# A nanobody against a Thiocapsa sporulation domain

The nanobody covers a surface of β-strands and adjoining loops on a sporulation domain protein from an unclassified Thiocapsa, mostly with its CDR3 loop and nearby framework. The structures and binding effects described here all come from computation, not experiment.

Target sequence: MPTSTTGKGFAVQVGSFKRAADAERLKAELALLGISSRVEVATVPGGDTYHRVRTGPYADKAAVEKVRALLKRNGKDAMTIPIK

Starting nanobody: QVQLVESGGGSVQAGGSLRLSCVASGDTVSKYNIGWFRQAPGKEREGVAALRKRDGRTYYADSVKGRFTVSLDNAKNTVYLQMNSLKPEDTALYYCAATQFRFFPWSDPSQYAYWGQGTQVTVSA

A model of the two together, with the target as the first chain:
Amino acid sequence: MPTSTTGKGFAVQVGSFKRAADAERLKAELALLGISSRVEVATVPGGDTYHRVRTGPYADKAAVEKVRALLKRNGKDAMTIPIK
Amino acid sequence: QVQLVESGGGSVQAGGSLRLSCVASGDTVSKYNIGWFRQAPGKEREGVAALRKRDGRTYYADSVKGRFTVSLDNAKNTVYLQMNSLKPEDTALYYCAATQFRFFPWSDPSQYAYWGQGTQVTVSA
């Protein structure tokens, strides 16, 4: 299983939802796969908010690719986000 | 990380045309699914048009089909929204948005990670 690290690197976003309950549901699903995640609330221009489910950070692209492969095998799409 | 800046909004009379621009910086725009969204006062943000990164296919809300066209200029790192036959109902703040997440549903704003600040379009009767 890919492991996350504390620090800079890459995050992987697995979902984004208007409702917090949907994000928490995905977080629970990821936990069953052994993937620790968090819900981050983002406010976009115009004031709308979205609940984004993210995992990581991961130190390098190899760690990211391992978690993306696990997600893909389980029907989850993912987006890689560089963290500075 | 990509940054997006919209321009080209303004006031026009019904039947007129405007072309909106979404200039990307910090990354290559063709690596992203691009969506155009709009929000009128008191209404929820709605998807207007989108450009899929994988193959360049375009998608439109039924309310704008045949009137709006999205296009990409790779050399200028810019996505355009050509708006023809404008109606008062098209009045809204228009946003360009980008994501590397799944494309469908293309009209779901929650799927888009990066957003411009918006450009106002006002259509008079």

Numbering runs sequentially along each chain, not by an antibody scheme. Replacements are always in the nanobody, and each variant is compared with the baseline, the best design up to that point.

## CDR3 across the strands

What happens with aspartate in place of Ser110 and valine in place of Ala113? The pair is predicted to impair binding severely, and no reliable complex emerges. In the baseline, Ser110 hydrogen-bonds to the target's Ser16 through both its backbone and its hydroxyl and rests against Phe17 and Tyr50, while Ala113 touches the target's Met79. A carboxylate cannot donate a hydrogen bond as a hydroxyl can, which may matter here.

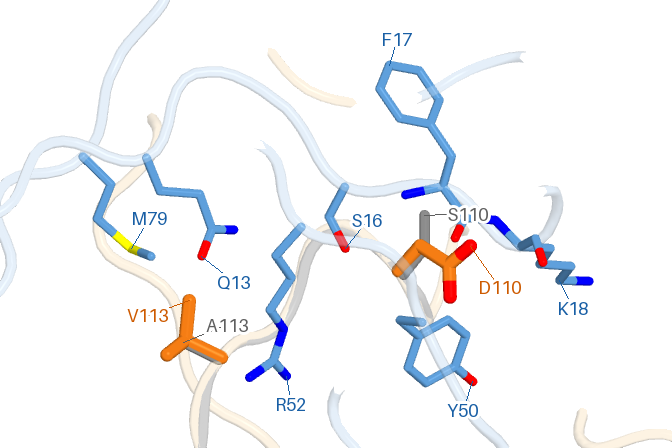
Asp110 and Val113, overlaid on the baseline pose near target Ser16, Tyr50 and Met79, with old side chains gray, new ones orange and target residues blue. Each close-up shows one of several predicted models, with close polar atoms joined by dashes; a bond that most other predictions lack is treated as absent in the text.

How does serine in place of Pro109 fare with asparagine in place of Ser110? This variant comes out far behind in the prediction, without a dependable pose. Pro109 normally lies against the target's Tyr50, and its ring may also stiffen the loop. Either replacement could be responsible.

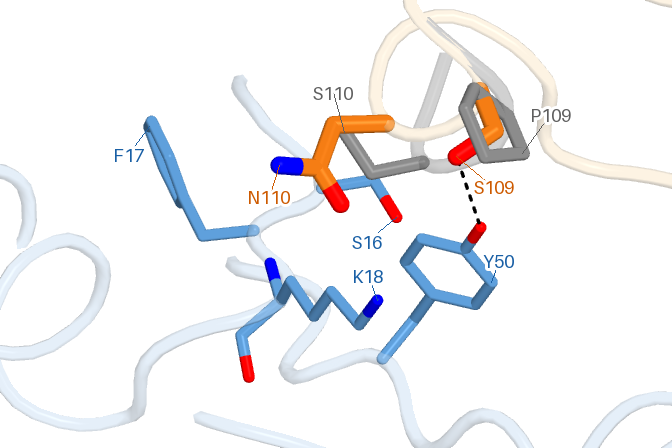
Ser109 and Asn110 with target Ser16, Phe17 and Tyr50.

What about serine in place of Thr99 and arginine in place of Pro109? A much weaker binder is expected, with its placement uncertain. Thr99 only grazes the target's Met79, so putting a long, charged chain where proline meets Tyr50 seems the likelier cause.

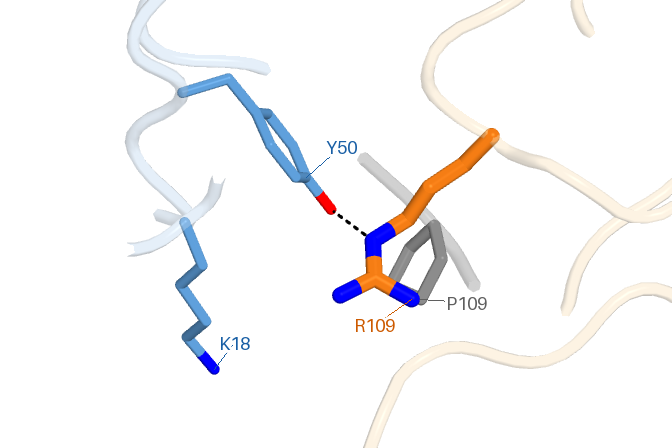
Arginine in place of Pro109, with target Lys18 and Tyr50.

Does asparagine in place of Gln100 matter? Predicted binding is essentially unchanged, and Gln100 stays. Both amides lie against the target's Met79, so the shorter reach seems to suffice.

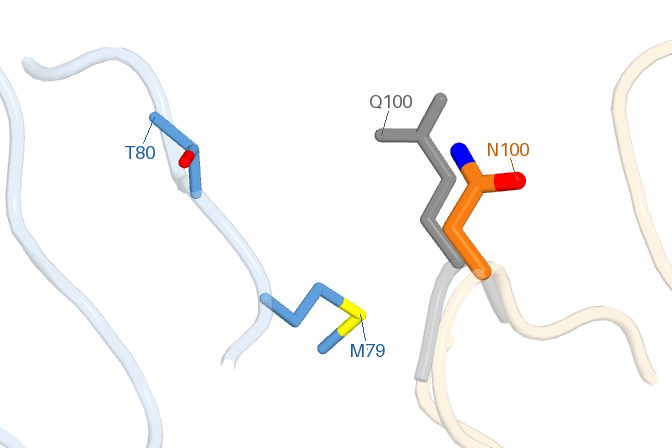
Asparagine in place of Gln100, with target Met79 and Thr80.

What follows from glutamate in place of Phe101 and isoleucine in place of Pro109? They are predicted to impair binding greatly and yield no trustworthy pose. Phe101 covers a target patch formed by Gln13, Val14, Gly15, Asp77, Ala78 and Met79. A negative charge beside Asp77 is plausibly costly, though the loss of proline clouds the comparison.

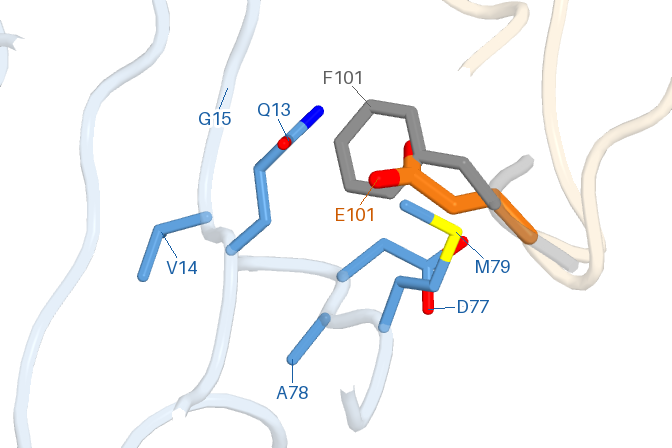
Glutamate in place of Phe101, overlaid on the baseline pose near target Gln13, Asp77 and Met79.

How do threonine in place of Ser110 and isoleucine in place of Ala113 compare? They come out ahead in the prediction and enter the baseline. Threonine keeps both hydrogen bonds to the target's Ser16 and also reaches Lys18. Isoleucine offers Met79 more nonpolar surface than alanine does. Either could contribute.

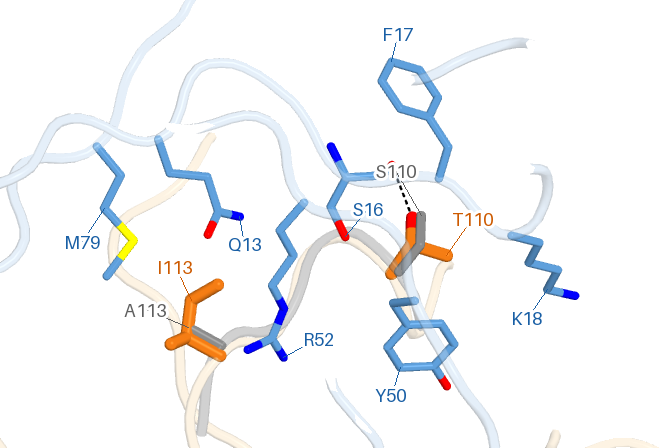
Thr110 and Ile113 with target Ser16, Lys18 and Met79.

What does tyrosine in place of Phe103 do alongside serine in place of Thr110? The pair is predicted to improve binding and is carried forward. Phe103 has no lasting target contact, whereas the backbone of Tyr103 hydrogen-bonds to the target's Asp77. Serine retains both Ser16 bonds, the nanobody's Gln111 adds another, and Ile113 now meets the target's Arg52. The loop may be seated better as a whole.

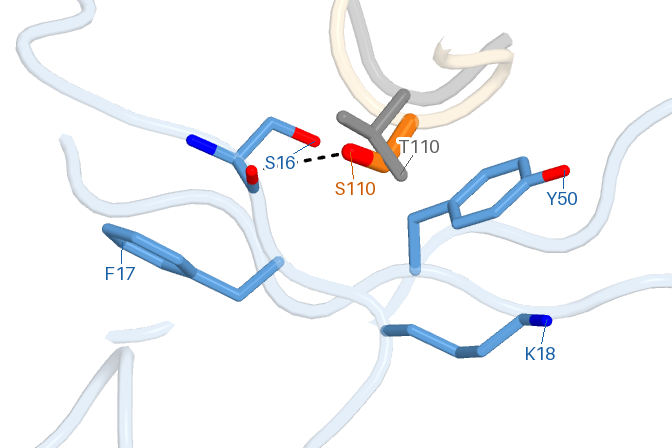
Serine in place of Thr110, with target Ser16, Phe17 and Tyr50.

## CDR1

Does isoleucine in place of Val29 make a difference? The prediction is about level, and valine remains. Neither residue makes sustained contact with the target, so the extra carbon probably has nothing to engage.

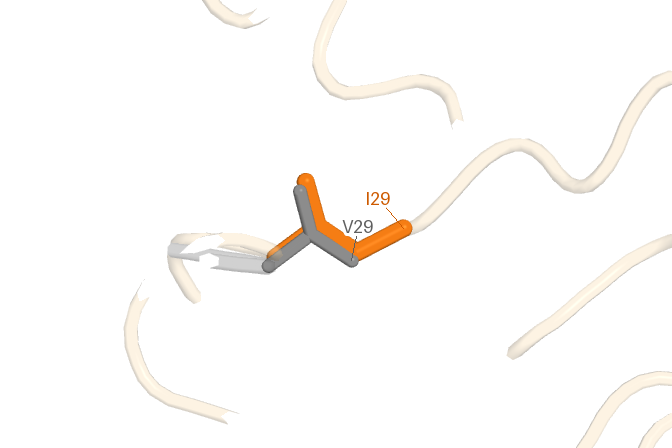
Isoleucine in place of Val29, with no target residue near enough to show.

## CDR3 around Met79 and Ser16

What comes of leucine in place of Phe101 and glutamate in place of Ile113? The variant is expected to be a weaker binder. Glu113 forms salt bridges with the target's Arg52 and Arg54, but Leu101 touches only Ala78 and Met79, and the nanobody's Arg102 sits near the similarly charged target Lys72. Exposed salt bridges may not repay these costs.

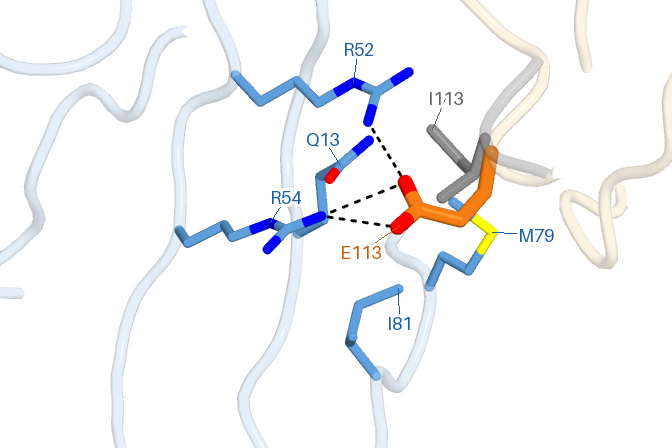
Glutamate in place of Ile113, with target Arg52, Arg54 and Met79.

And leucine in place of Phe101 with glycine in place of Tyr103? Predicted binding holds roughly steady, and the baseline stands. Leucine touches only the target's Met79. Glycine keeps the backbone bond to Asp77, though Arg102 loses its own, and Ile113 gains contact with the target's Ile81. Leucine can evidently be tolerated, which casts suspicion on Glu113 in the previous variant without isolating it.

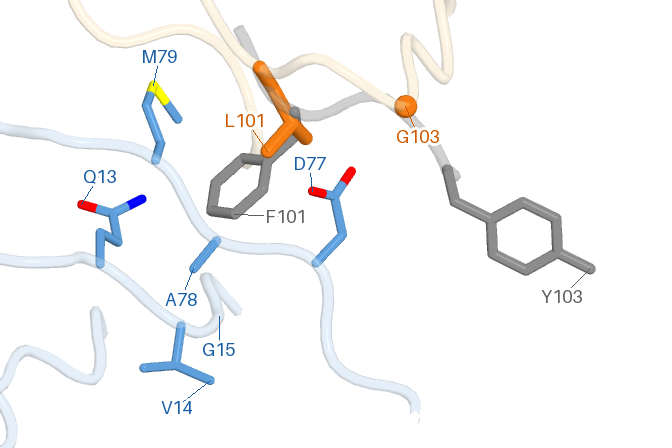
Leu101 and Gly103 with target Asp77, Ala78 and Met79.

How does arginine in place of both Tyr103 and Ser110 fare? It falls far behind in the prediction. Arg103 preserves the bond to the target's Asp77, but Arg110 lacks serine's side-chain bond to the Ser16 backbone. Gln111 also lets go of Ser16, and Pro109 leaves the target's Tyr50, suggesting that bulk at 110 displaces its neighbors.

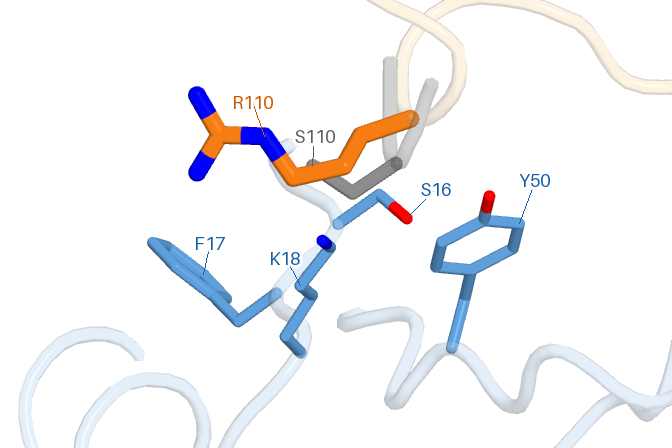
Arginine in place of Ser110, with target Ser16, Phe17 and Tyr50.

What does tyrosine in place of Ser110 do alone? It is predicted to impair binding sharply. The ring touches the target's Phe17, Lys18 and Tyr50, but the side-chain bond to Ser16 disappears, as does Ile113's contact with Arg52. This single replacement suggests that a hydroxyl helps here only when held close to the backbone.

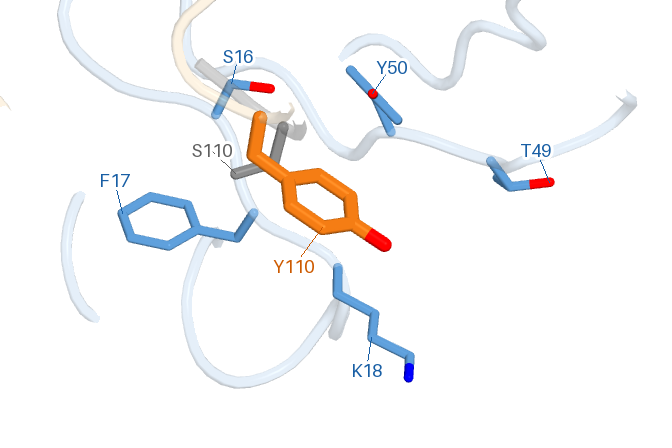
Tyrosine in place of Ser110, with target Ser16, Lys18 and Tyr50.

What about tryptophan in place of Gln100 and phenylalanine in place of Tyr114? A weaker binder is expected. Tryptophan extends from the target's Met79 to Ile81 and Pro82, but Phe114 loses tyrosine's contact with Met79, and both Arg102 and Tyr103 lose their backbone bonds to Asp77. The added packing may come at the expense of the loop's anchoring.

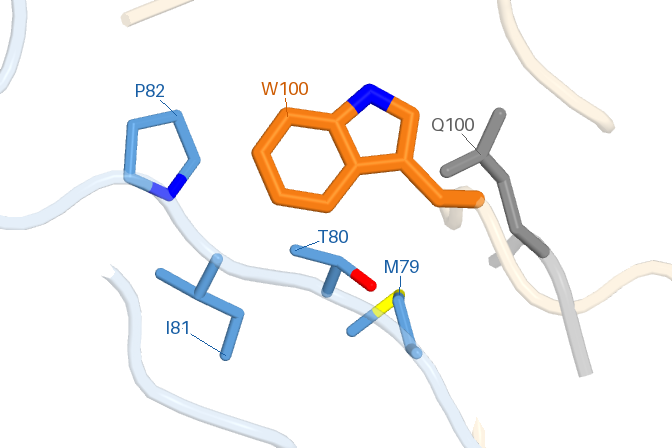
Tryptophan in place of Gln100, with target Met79, Ile81 and Pro82.

How do asparagine in place of Tyr103 and phenylalanine in place of Ser110 compare? They come out far behind in the prediction. Asn103 keeps the bond to the target's Asp77, while Phe110 has no side-chain bond to Ser16, and Pro109 no longer packs against Tyr50. The resemblance to tyrosine alone points to position 110.

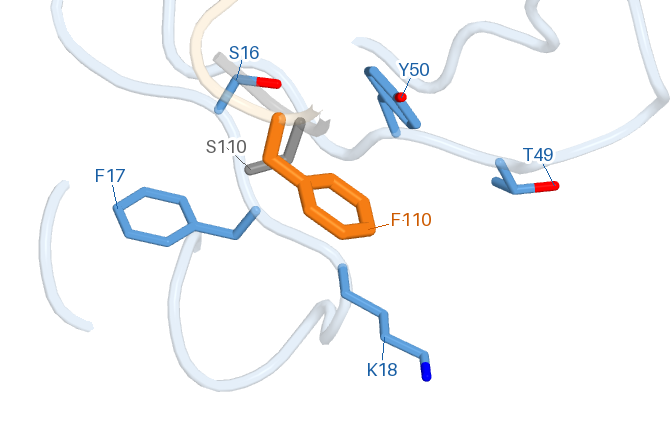
Phenylalanine in place of Ser110, with target Ser16, Phe17 and Tyr50.

What happens with tyrosine in place of Ser110 and tryptophan in place of Ile113? The variant is expected to be a far weaker binder and has no credible pose. Tyr110 is already costly alone, and a large ring where isoleucine meets the target's Arg52 and Met79 may add crowding.

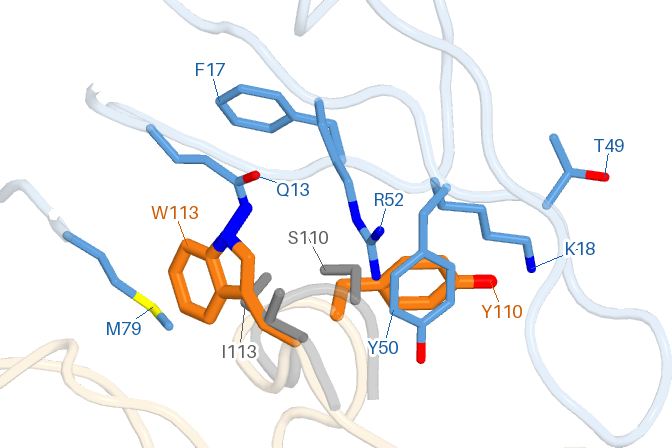
Tyr110 and Trp113 with target Tyr50, Arg52 and Met79.

## Position 101 and the patch beside Asp77

What is the effect of tyrosine in place of Phe101? It is predicted to impair binding. The hydroxyl hydrogen-bonds to the target's Gln13 and Gly15, but packing against Gln13 and Val14 is lost, along with Ile113's contact with Arg52. The new bonds may not offset stripping water from the hydroxyl and shifting the loop.

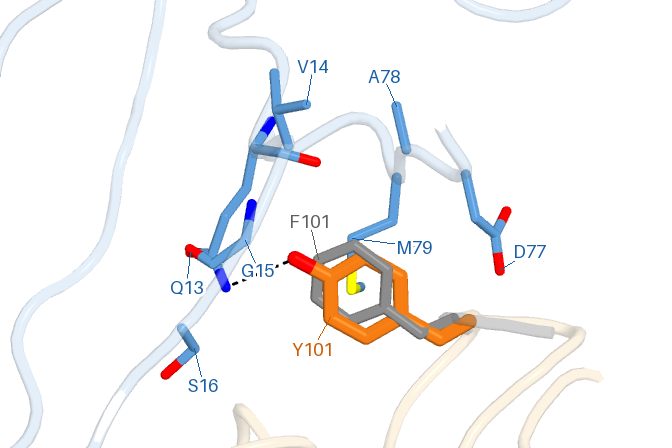
Tyrosine in place of Phe101, with target Gln13, Gly15 and Asp77.

What is the effect of methionine in place of Phe101? It is predicted to improve binding and joins the baseline. Methionine keeps the target's Asp77, Ala78 and Met79 while giving up Gln13 and Val14. Contacts alone do not explain the gain, though a flexible, unbranched chain may fit more easily.

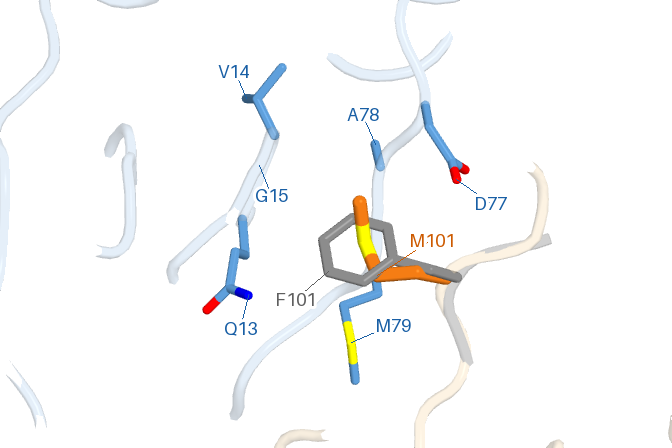
Methionine in place of Phe101, with target Asp77, Ala78 and Met79.

## What this surface asks of a binder

The best design carries Met101, Tyr103 and Ile113. It is expected to be a much stronger binder than the starting nanobody, and its interface is modelled with confidence.

Final nanobody: QVQLVESGGGSVQAGGSLRLSCVASGDTVSKYNIGWFRQAPGKEREGVAALRKRDGRTYYADSVKGRFTVSLDNAKNTVYLQMNSLKPEDTALYYCAATQMRYFPWSDPSQYIYWGQGTQVTVSA

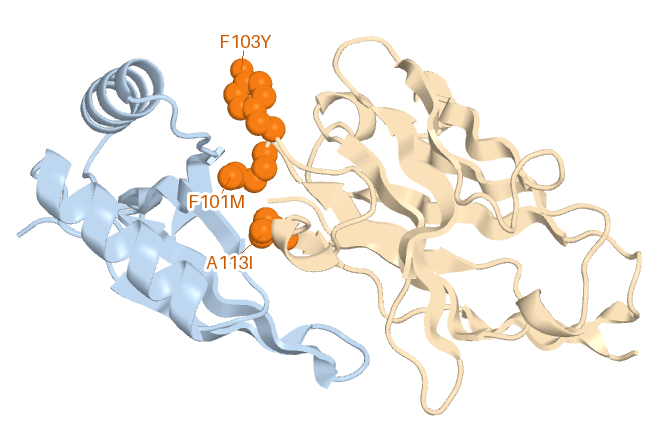
The final complex, with the target pale blue, the nanobody pale orange and side chains that differ from the start as orange spheres.

The predictions favor a small hydroxyl residue, serine or threonine, at nanobody position 110 to bond with the target's Ser16 backbone. They favor nonpolar side chains around the target's Met79, with methionine the best tried at 101 and isoleucine retained at 113. Positions 102 and 103 hold the target's Asp77 through their backbones, and Arg102 adds a salt bridge to it. Pro109, against Tyr50, seems worth keeping, although it is never replaced alone.

The untested nanobody residues Arg45, Tyr95 and Trp115 hold the target stretch from Val44 to Asp48, and the backbone of Tyr112 bonds to Arg52. The predictions argue against bulk at 110 and tyrosine at 101 and, less directly, against acidic residues at 101, 110 or 113. Extra contacts are best avoided when they cost the hydrogen bonds that seat CDR3.